# Reviewing a minibinder against a Rhodococcus RelE/ParE toxin

The target is a type II toxin-antitoxin system RelE/ParE family toxin from Rhodococcus.

Target sequence: MIESFADKETERVFHRQFSKKLPQDIQRIARRRLLLVDAATDINDLRVPPGNRLEKLAGDRAGQYSVRINDQYRICFTWRTTAAYNVEITDYH

Starting binder sequence: MDEEEREREIFQEIMAILAEEVEEFMNDPDHHHHHHDHIKFADILARVAKKQFKRNPGESSYSKFQVALEVILLLLLLQ

Structure prediction before any mutation:
């Protein structure tokens, strides 16, 4: 379940609203991934489908997880018990 | 806006989301179609759909979704 977003643009995409700041071509896939994160009640729920590429992050984002949108974008978040916090669509190079 | 038209549009969006997720799963070159992964994926998709219908209630939309979900999940489990 998503309890909070880190930015307005991620929140817009989750609520079916178009973001002018994010690439148009990722927003449908990003919303699909956000719906999976919101439906999850355990972090391991996000290991399926394997295309999520669920990853525990390191370095500057240590303590976060990510799920893949494409080769350039990911959804990053903190997971606590049954919920995701500070959910963010992130340019991952 | 006609309420029937709004419910149909919501149902079609939910159906498109589910179909896109199944298609991506089936086309993933790294996928290994273990029975447990298919069941877990189907459960997660059902939870997505249930949350979307709670936000946009309609009895006829729920029945159409239930039938379509069963077809999608059957196709997923047969692969």
């Amino acid at each position: 379940m998503i309890e909070s977003f880190a930015d307005k643009e991620t929140e817009r995409v989750f609520h079916r609203q178009f973001s002018k700041k994010l690439p148009q071509d990722i927003q449908r896939i990003a919303r699909r991934r956000l719906l999976l994160v919101d439906a999850a009640t355990d972090i391991n729920d996000l290991r399926v489908p394997p295309g999520n590429r669920l990853e525990k992050l390191a370095g500057d984002r240590a303590g976060q997880y990510s799920v893949r949108i494409n080769d350039q974008y990911r959804i990053c978040f903190t997971w606590r018990t049954t919920a995701a916090y500070n959910v963010e669509i992130t340019d991952y190079h | 806006m006609d309420e029937e038209e709004r419910e149909r549009e919501i149902f079609q969006e939910i159906m498109a989301i589910l179909a896109e997720e199944v298609e991506e799963f089936m086309n993933d070159p790294d996928h290994h179609h273990h029975h447990h992964d298919h069941i877990k994926f189907a459960d997660i998709l059902a939870r997505v759909a249930k949350k979307q219908f709670k936000r946009n209630p309609g009895e006829s939309s729920y029945s159409k979704f239930q039938v379509a979900l069963e077809v999608i999940l059957l196709l997923l489990l047969l692969q």

Every structure and outcome here is computed by a prediction model, and no binding has been measured.

## Trial 1: Positions 17, 41, 51 and 52

With I17Q, F41I, K51T and Q52L, the design ranks far lower than the starting binder, which remains the template, or best design so far. In the template, binder Ile17 rests against target Leu35, Phe41 against target Pro49, and Lys51 forms a salt bridge and a backbone hydrogen bond with target Asp38. The variant cannot be placed reliably. Making a hydrophobic contact polar while removing a charge pair is a plausible cause.

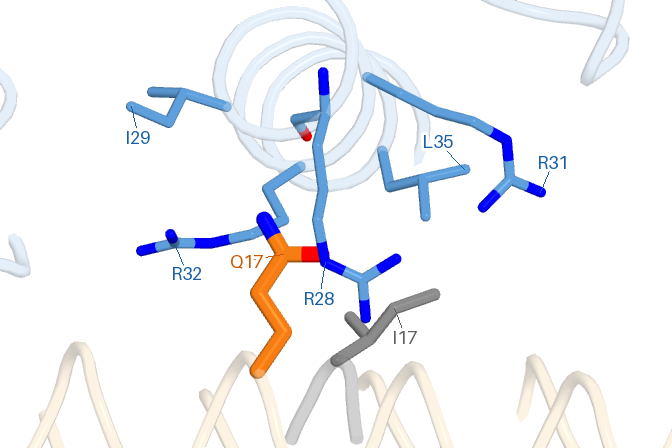
I17Q overlaid on the earlier pose near target Arg32 and Leu35, with the old side chain gray, the new one orange and target residues blue. These views use one predicted model apiece and draw its polar contacts as dashes; the description keeps to bonds found in a majority of the models.

## Trial 2: Positions 13, 41, 44 and 71

E13D, F41L, I44L and V71S give a better predicted binder, and all four carry forward. On binder helix 2, Ile44 touches only target Asp45, whereas Leu44 also reaches target Leu36 and Ala39. Binder Val48 picks up that alanine too, so fuller coverage of this hydrophobic patch may explain the gain.

Binder Asp13 keeps the salt bridges to target Arg16 and Arg31, and Leu41 keeps the contact with target Pro49. Position 71, on binder helix 3, makes no lasting contact either way. The binder's Asp28 loses its hydrogen bond to the target's Gly51 backbone.

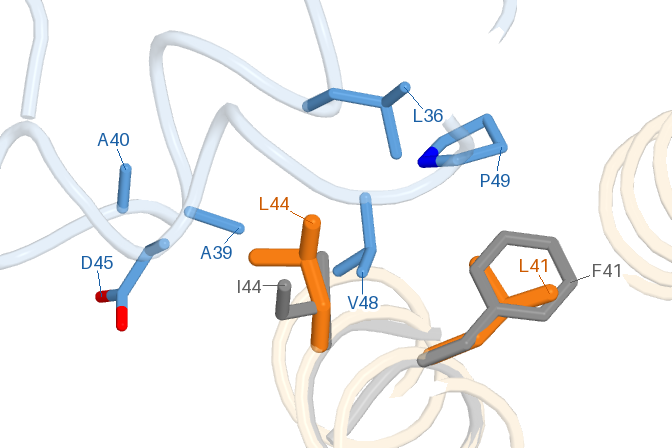
I44L and F41L beside target Leu36, Ala39, Asp45 and Pro49.

## Trial 3: Positions 28, 30 and 44

The combination D28T, D30N and L44V ranks lower and is dropped. Binder Val44 still meets target Asp45 but no longer reaches Leu36 or Ala39. The two binder loop positions have little contact to lose, which points to the shorter side chain at 44 as the likely cost. Binder Phe25 also leaves target Pro50, and binder Arg55 loses its pairing with target Asp38.

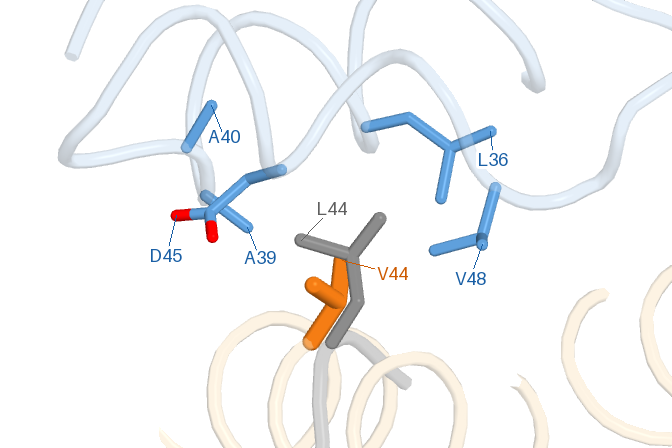
L44V with target Leu36, Ala39 and Asp45.

## Trial 4: Positions 9, 16 and 21

E9D, A16E and E21T make a better predicted binder, which becomes the template. All three sit on binder helix 1. Positions 9 and 16 only graze the target beforehand; now Asp9 pairs with target Arg16, and Glu16 with target Arg28.

Binder Thr21 gives up the glutamate's salt bridges to target Arg32 and Arg33 and settles against Pro49, while binder Leu41 moves from that proline to target Val48. Spreading the acids along the arginine-rich surface seems to help, though no substitution is tested alone.

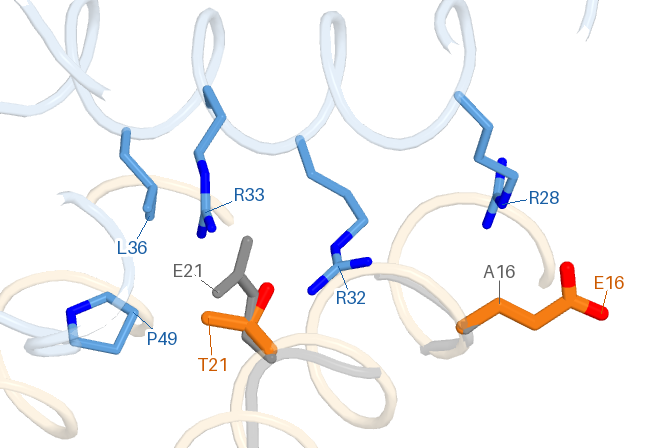
E21T and A16E among target Arg28, Arg32, Arg33 and Pro49.

## Trial 5: Positions 10, 29 and 56

After I10A, P29N and N56R, the design ranks far lower, so the template stays. None of these binder positions holds the target steadily, and Ala10 merely brushes target Arg16. Binder Asp9 loses its salt bridge to that arginine, but the contacts hardly explain so large a fall. The replaced residues may support the binder's own shape.

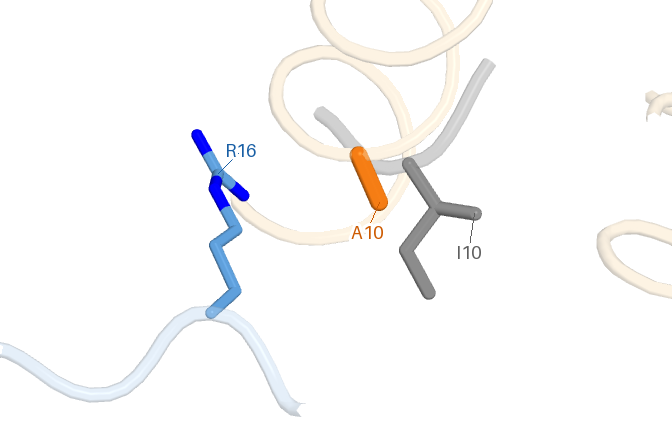
I10A near target Arg16.

## Trial 6: Positions 16, 20 and 24

E16G, E20R and E24R yield a far poorer predicted binder and are discarded. In the template, binder Glu16 and Glu20 pair with target Arg28, and Glu24 with target Arg32 and Arg33. All those salt bridges go. Binder Arg20 finds no stable partner, and Arg24 lies close to target Arg33 and Arg68. Lost attraction and added repulsion probably both count, and glycine may also loosen the helix.

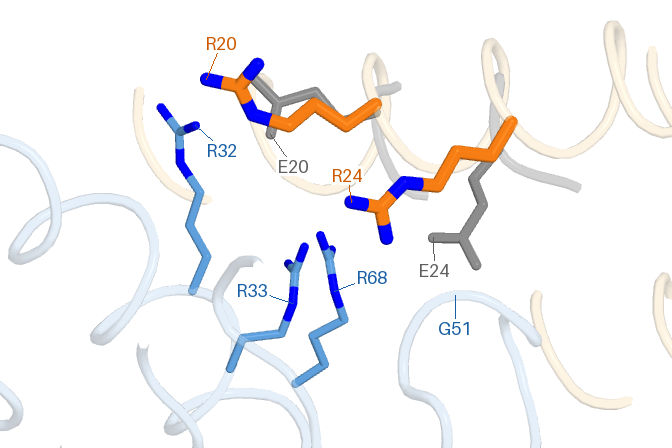
E24R and E20R near target Arg32, Arg33 and Arg68, with the old binder overlaid on the new pose.

## Trial 7: Positions 9, 13, 47 and 51

The variant carrying D9G, D13K, R47W and K51S ranks far lower and is set aside. It has no dependable pose, so only the old contacts can guide us. Binder Asp9 and Asp13 both pair with target Arg16, and Asp13 also with Arg28 and Arg31. On helix 2, binder Arg47 and Lys51 pair with target Asp45 and Asp38. Stripping complementary charges from both helices at once is the likely problem.

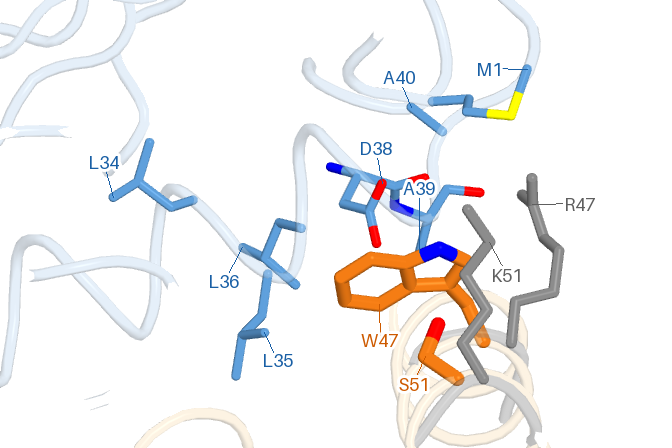
R47W and K51S overlaid on the earlier pose, by target Leu35, Asp38 and Ala39.

## Trial 8: Positions 20, 24 and 41

E20L, E24F and L41I rank lower than the template and are not kept. Binder Leu20 loses the glutamate's hold on target Arg28 and Arg32. Binder Phe24 trades its salt bridges for contact with target Pro50, and Ile41 touches target Pro49 as well as Val48. The pose shifts, separating binder Glu16 from target Arg28 and binder Ile17 from target Leu35. The new hydrophobic contacts apparently do not make up for these losses.

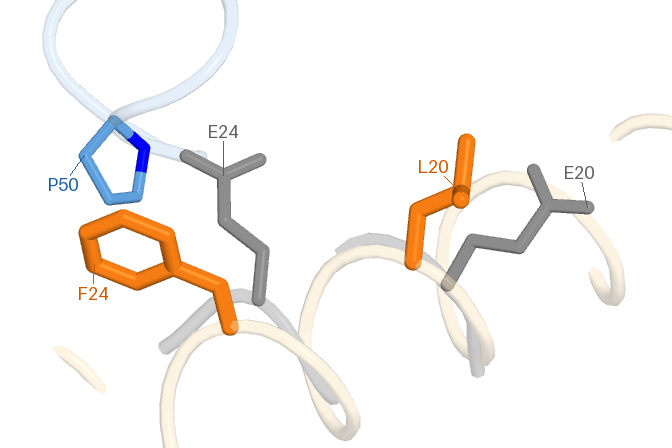
E24F and E20L with target Pro50, the old binder superimposed on the new pose.

## Trial 9: Positions 20, 28, 41 and 47

Substituting E20Y, D28I, L41F and R47M produces a poorer predicted binder, leaving the template unchanged. Binder Tyr20 lies against target Arg33, Pro49 and Gly51 and hydrogen bonds to the backbone of Gly51 and Asn52. Binder Phe41 returns to target Pro49, while Ile28 stays peripheral.

However, the binder shifts, and its positions 16 and 20 no longer pair with target Arg28. Binder Met47 touches target Ala39 but lacks the arginine's bonds to the Ala39 backbone, Thr41 and Asp45. These polar losses may outweigh what the tyrosine adds.

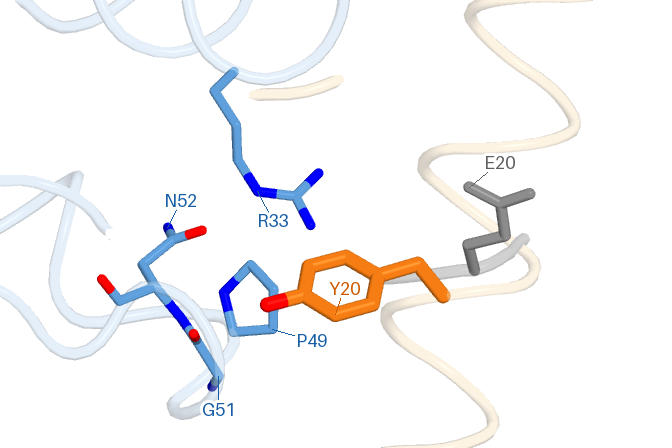
E20Y against target Arg33, Pro49, Gly51 and Asn52, with the old binder overlaid on the new pose.

## Trial 10: Positions 16, 20 and 51

With E16A, E20R and K51S, the design is a far poorer predicted binder and goes no further. Binder positions 16 and 20 both lose their salt bridges to target Arg28, as does the unchanged Asp13, although Arg20 still leans on target Arg32. Binder Ser51 hydrogen bonds to target Asp38 but offers no opposite charge. As in trial 6, a less acidic helix 1 seems ill suited to this surface.

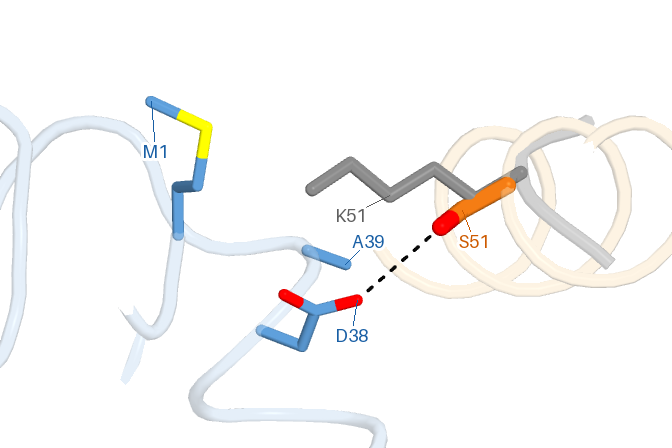
K51S beside target Asp38 and Ala39.

## Trial 11: Positions 9, 28 and 51

D9M, D28S and K51P rank lower, and the template is retained. Binder Met9 touches target Arg16 without the former salt bridge, and Ser28 gives up only a glancing contact. Binder Pro51 loses target Asp38 altogether. Proline cannot donate a backbone hydrogen bond, so it may also distort helix 2. The pose shifts, moving binder Ile17 from target Leu35 to Leu36.

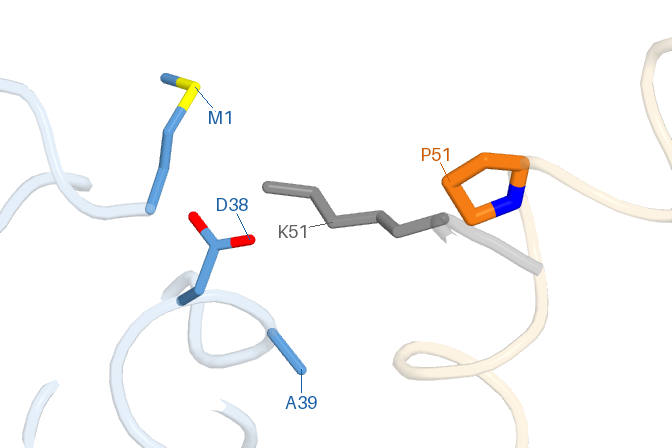
K51P with target Asp38 and Ala39.

## Trial 12: Positions 13, 44 and 45

Introducing D13E, L44I and L45K leaves a far poorer predicted binder, which is rejected. No trustworthy pose emerges. Binder Glu13 and Ile44 both occur in the starting design, which does dock, so suspicion falls on Lys45. The binder's Leu45 only skims target Leu36, but a charge there could disturb the hydrophobic patch or the binder's core. The two reversions may contribute as well.

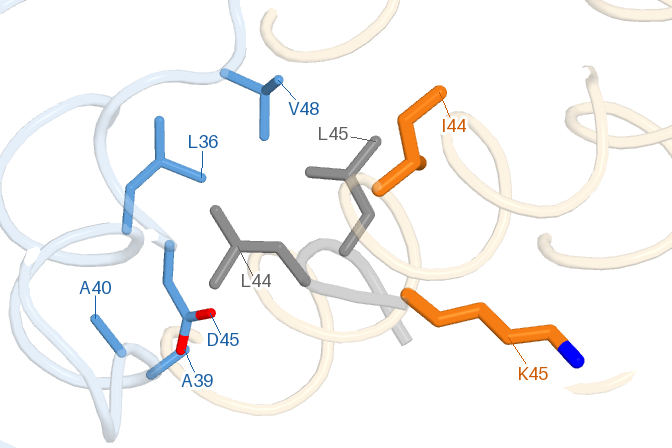
L44I and L45K overlaid on the earlier pose, near target Leu36, Ala39 and Asp45.

## Trial 13: Positions 13, 20 and 44

D13S, E20Y and L44Y rank far lower and are dropped. The placement is too uncertain to read new contacts. Binder positions 13 and 20 lose the charges that engage target Arg16, Arg28 and Arg31, and tyrosine may be too bulky where binder Leu44 meets target Leu36 and Ala39. Tyr20 allows a pose in trial 9, so it is unlikely to be the whole explanation.

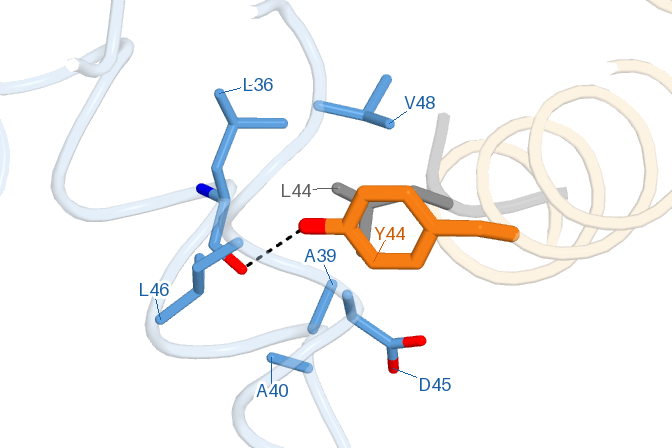
L44Y amid target Leu36, Ala39, Asp45 and Val48.

## Trial 14: Positions 13, 17, 20 and 47

The set D13Y, I17L, E20R and R47Y makes a far poorer predicted binder and is not adopted. Again the model finds no convincing arrangement. The substitutions remove binder Asp13 and Glu20 from the target's arginines, and binder Arg47 from target Asp45. Those charge changes seem likelier causes than the conservative swap of binder Ile17, which lies against target Arg32 and Leu35.

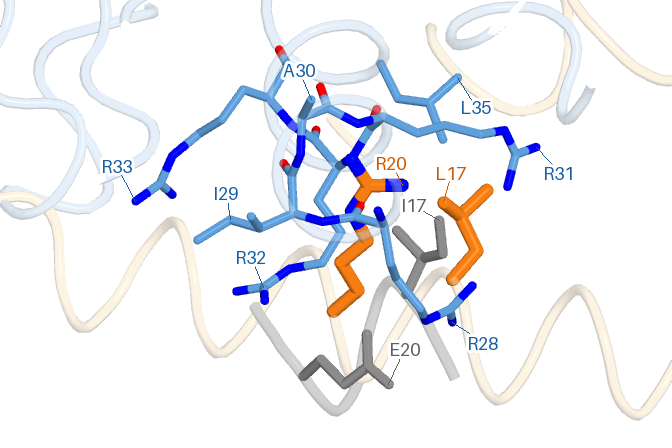
E20R and I17L overlaid on the earlier pose, by target Arg28, Arg32 and Leu35.

## Trial 15: Positions 14, 16 and 45

With I14M, E16D and L45I, the design ranks about level with the template, which stays in place. Binder positions 14 and 45 lose only marginal contacts. Binder Asp16 pairs with target Arg32 instead of Arg28, and binder Asp9 takes up Arg28 as Glu20 releases it. Binder Ile17 slips off target Leu35. The acids appear able to exchange arginine partners at little net cost.

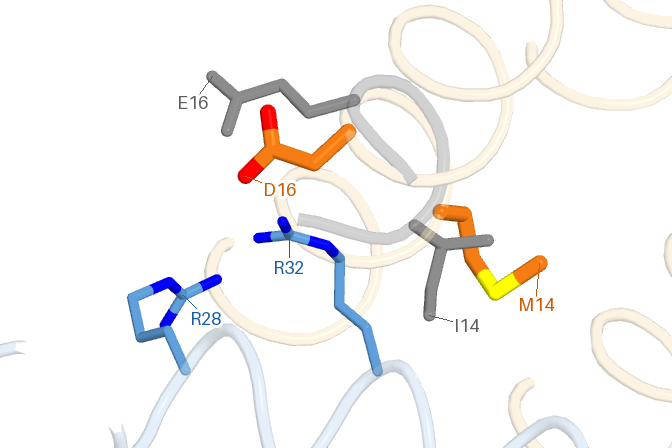
E16D and I14M with target Arg28 and Arg32, the old binder superimposed on the new pose.

## Trial 16: Positions 9, 30 and 51

D9M, D30G and K51P give a poorer predicted binder and are discarded. Binder loop position 30 has no lasting target contact before or after. As in trial 11, binder Met9 touches target Arg16 without a salt bridge, Pro51 leaves target Asp38, and the pose shifts. The repeat implicates the two shared substitutions, without telling them apart.

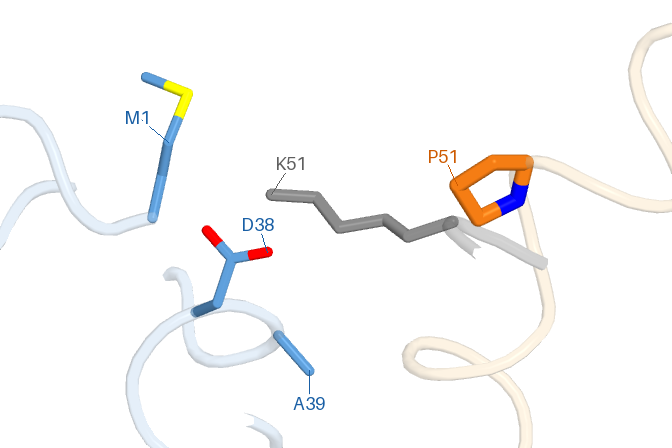
K51P near target Met1, Asp38 and Ala39.

## Trial 17: Positions 24, 44, 47 and 51

Combining E24H, L44H, R47F and K51Y ranks the design far lower, so none carries forward. The binder adopts a different pose. Its Phe47 and Tyr51 spread over the patch around target Leu36 and Ala39, while its His44 moves to target Val48 and His24 to target Pro50. The salt bridges from positions 24, 47 and 51 are gone. Broad aromatic contact seems a poor replacement for matched charges and the fit of binder Leu44.

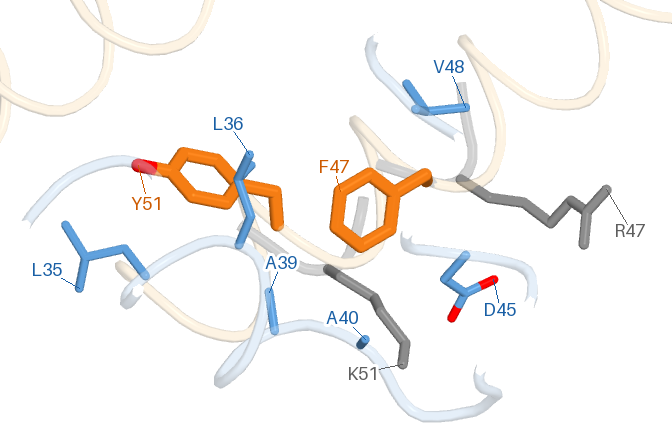
R47F and K51Y over target Leu35, Leu36, Ala39 and Asp45, with the old binder overlaid on the new pose.

## Trial 18: Positions 9, 20, 24 and 48

D9E, E20R, E24M and V48I result in a far poorer predicted binder, and the template holds. Binder Glu9 preserves the salt bridge to target Arg16, and Ile48 keeps target Leu35 and Leu36 but loses Ala39. Binder Arg20 has no steady partner, and Met24 turns from target Arg32 and Arg33 to Pro50 and Gly51. Every variant with E20R ranks far lower, which suggests a charge mismatch, although it always comes with other substitutions.

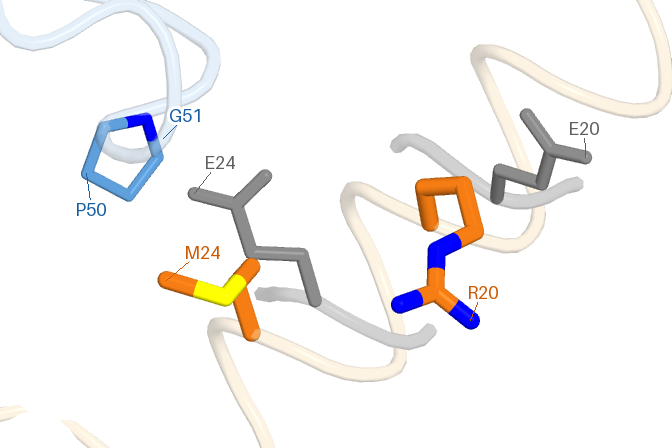
E24M and E20R by target Pro50 and Gly51, the old binder superimposed on the new pose.

## Trial 19: Positions 40, 46, 61 and 79

K40Q, A46G, S61A and Q79N rank lower and are not kept. Binder Gln40 retains the contact with target Val48 and adds a hydrogen bond to the backbone of target Asn44. The other three positions have no sustained contact with the target. The interface does not account for the decline, though Gly46 may destabilize binder helix 2.

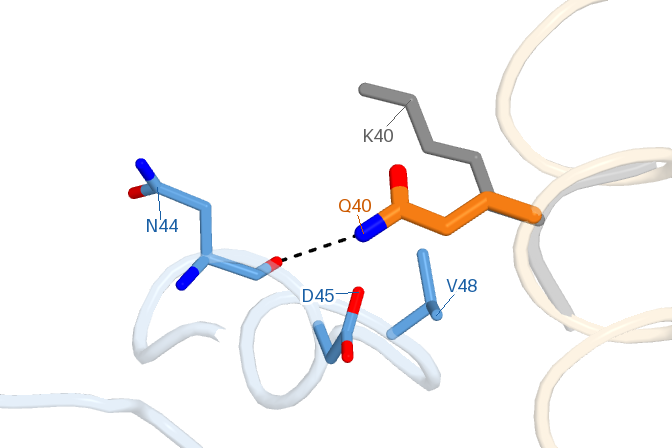
K40Q beside target Asn44, Asp45 and Val48.

## The final design

The best design is the template from trial 4, carrying E9D, E13D, A16E, E21T, F41L, I44L and V71S. It ranks far higher than the starting binder, and its interface is predicted with confidence.

Final binder sequence: MDEEERERDIFQDIMEILAETVEEFMNDPDHHHHHHDHIKLADLLARVAKKQFKRNPGESSYSKFQVALESILLLLLLQ

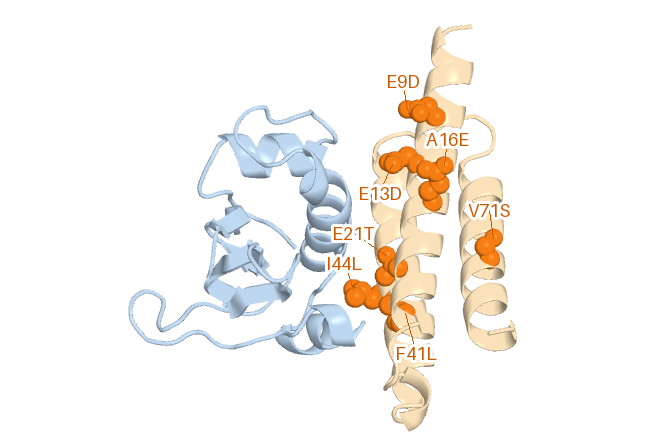
The final complex, with the target pale blue, the binder pale orange and side chains that differ from the start as orange spheres.

## What the predictions favor

The predictions favor an acidic face on helix 1, with binder Asp9, Asp13, Glu16, Glu20 and Glu24 spanning target Arg16, Arg28, Arg31, Arg32 and Arg33. Aspartate appears acceptable at position 16. Helix 2 needs the opposite charge, with binder Arg47 at target Asp45 and binder Lys51 at target Asp38.

Between these charged groups, the preferred side chains are mostly aliphatic and of moderate size. Binder Ile17, Leu44 and Val48 cover target Leu35, Leu36 and Ala39, with leucine the best-fitting residue tried at 44. Binder Thr21 and Phe25 meet target Pro49, and binder Asp37, Lys40 and Leu41 surround target Val48.

The predictions disfavor positive charges on the acidic face, hydrophobic or aromatic replacements for these salt bridges, and glycine or proline within the helices. Residues away from the interface also deserve care, since changing them can lower the ranking. Because every trial combines substitutions, these patterns are firmer than any claim about a single position.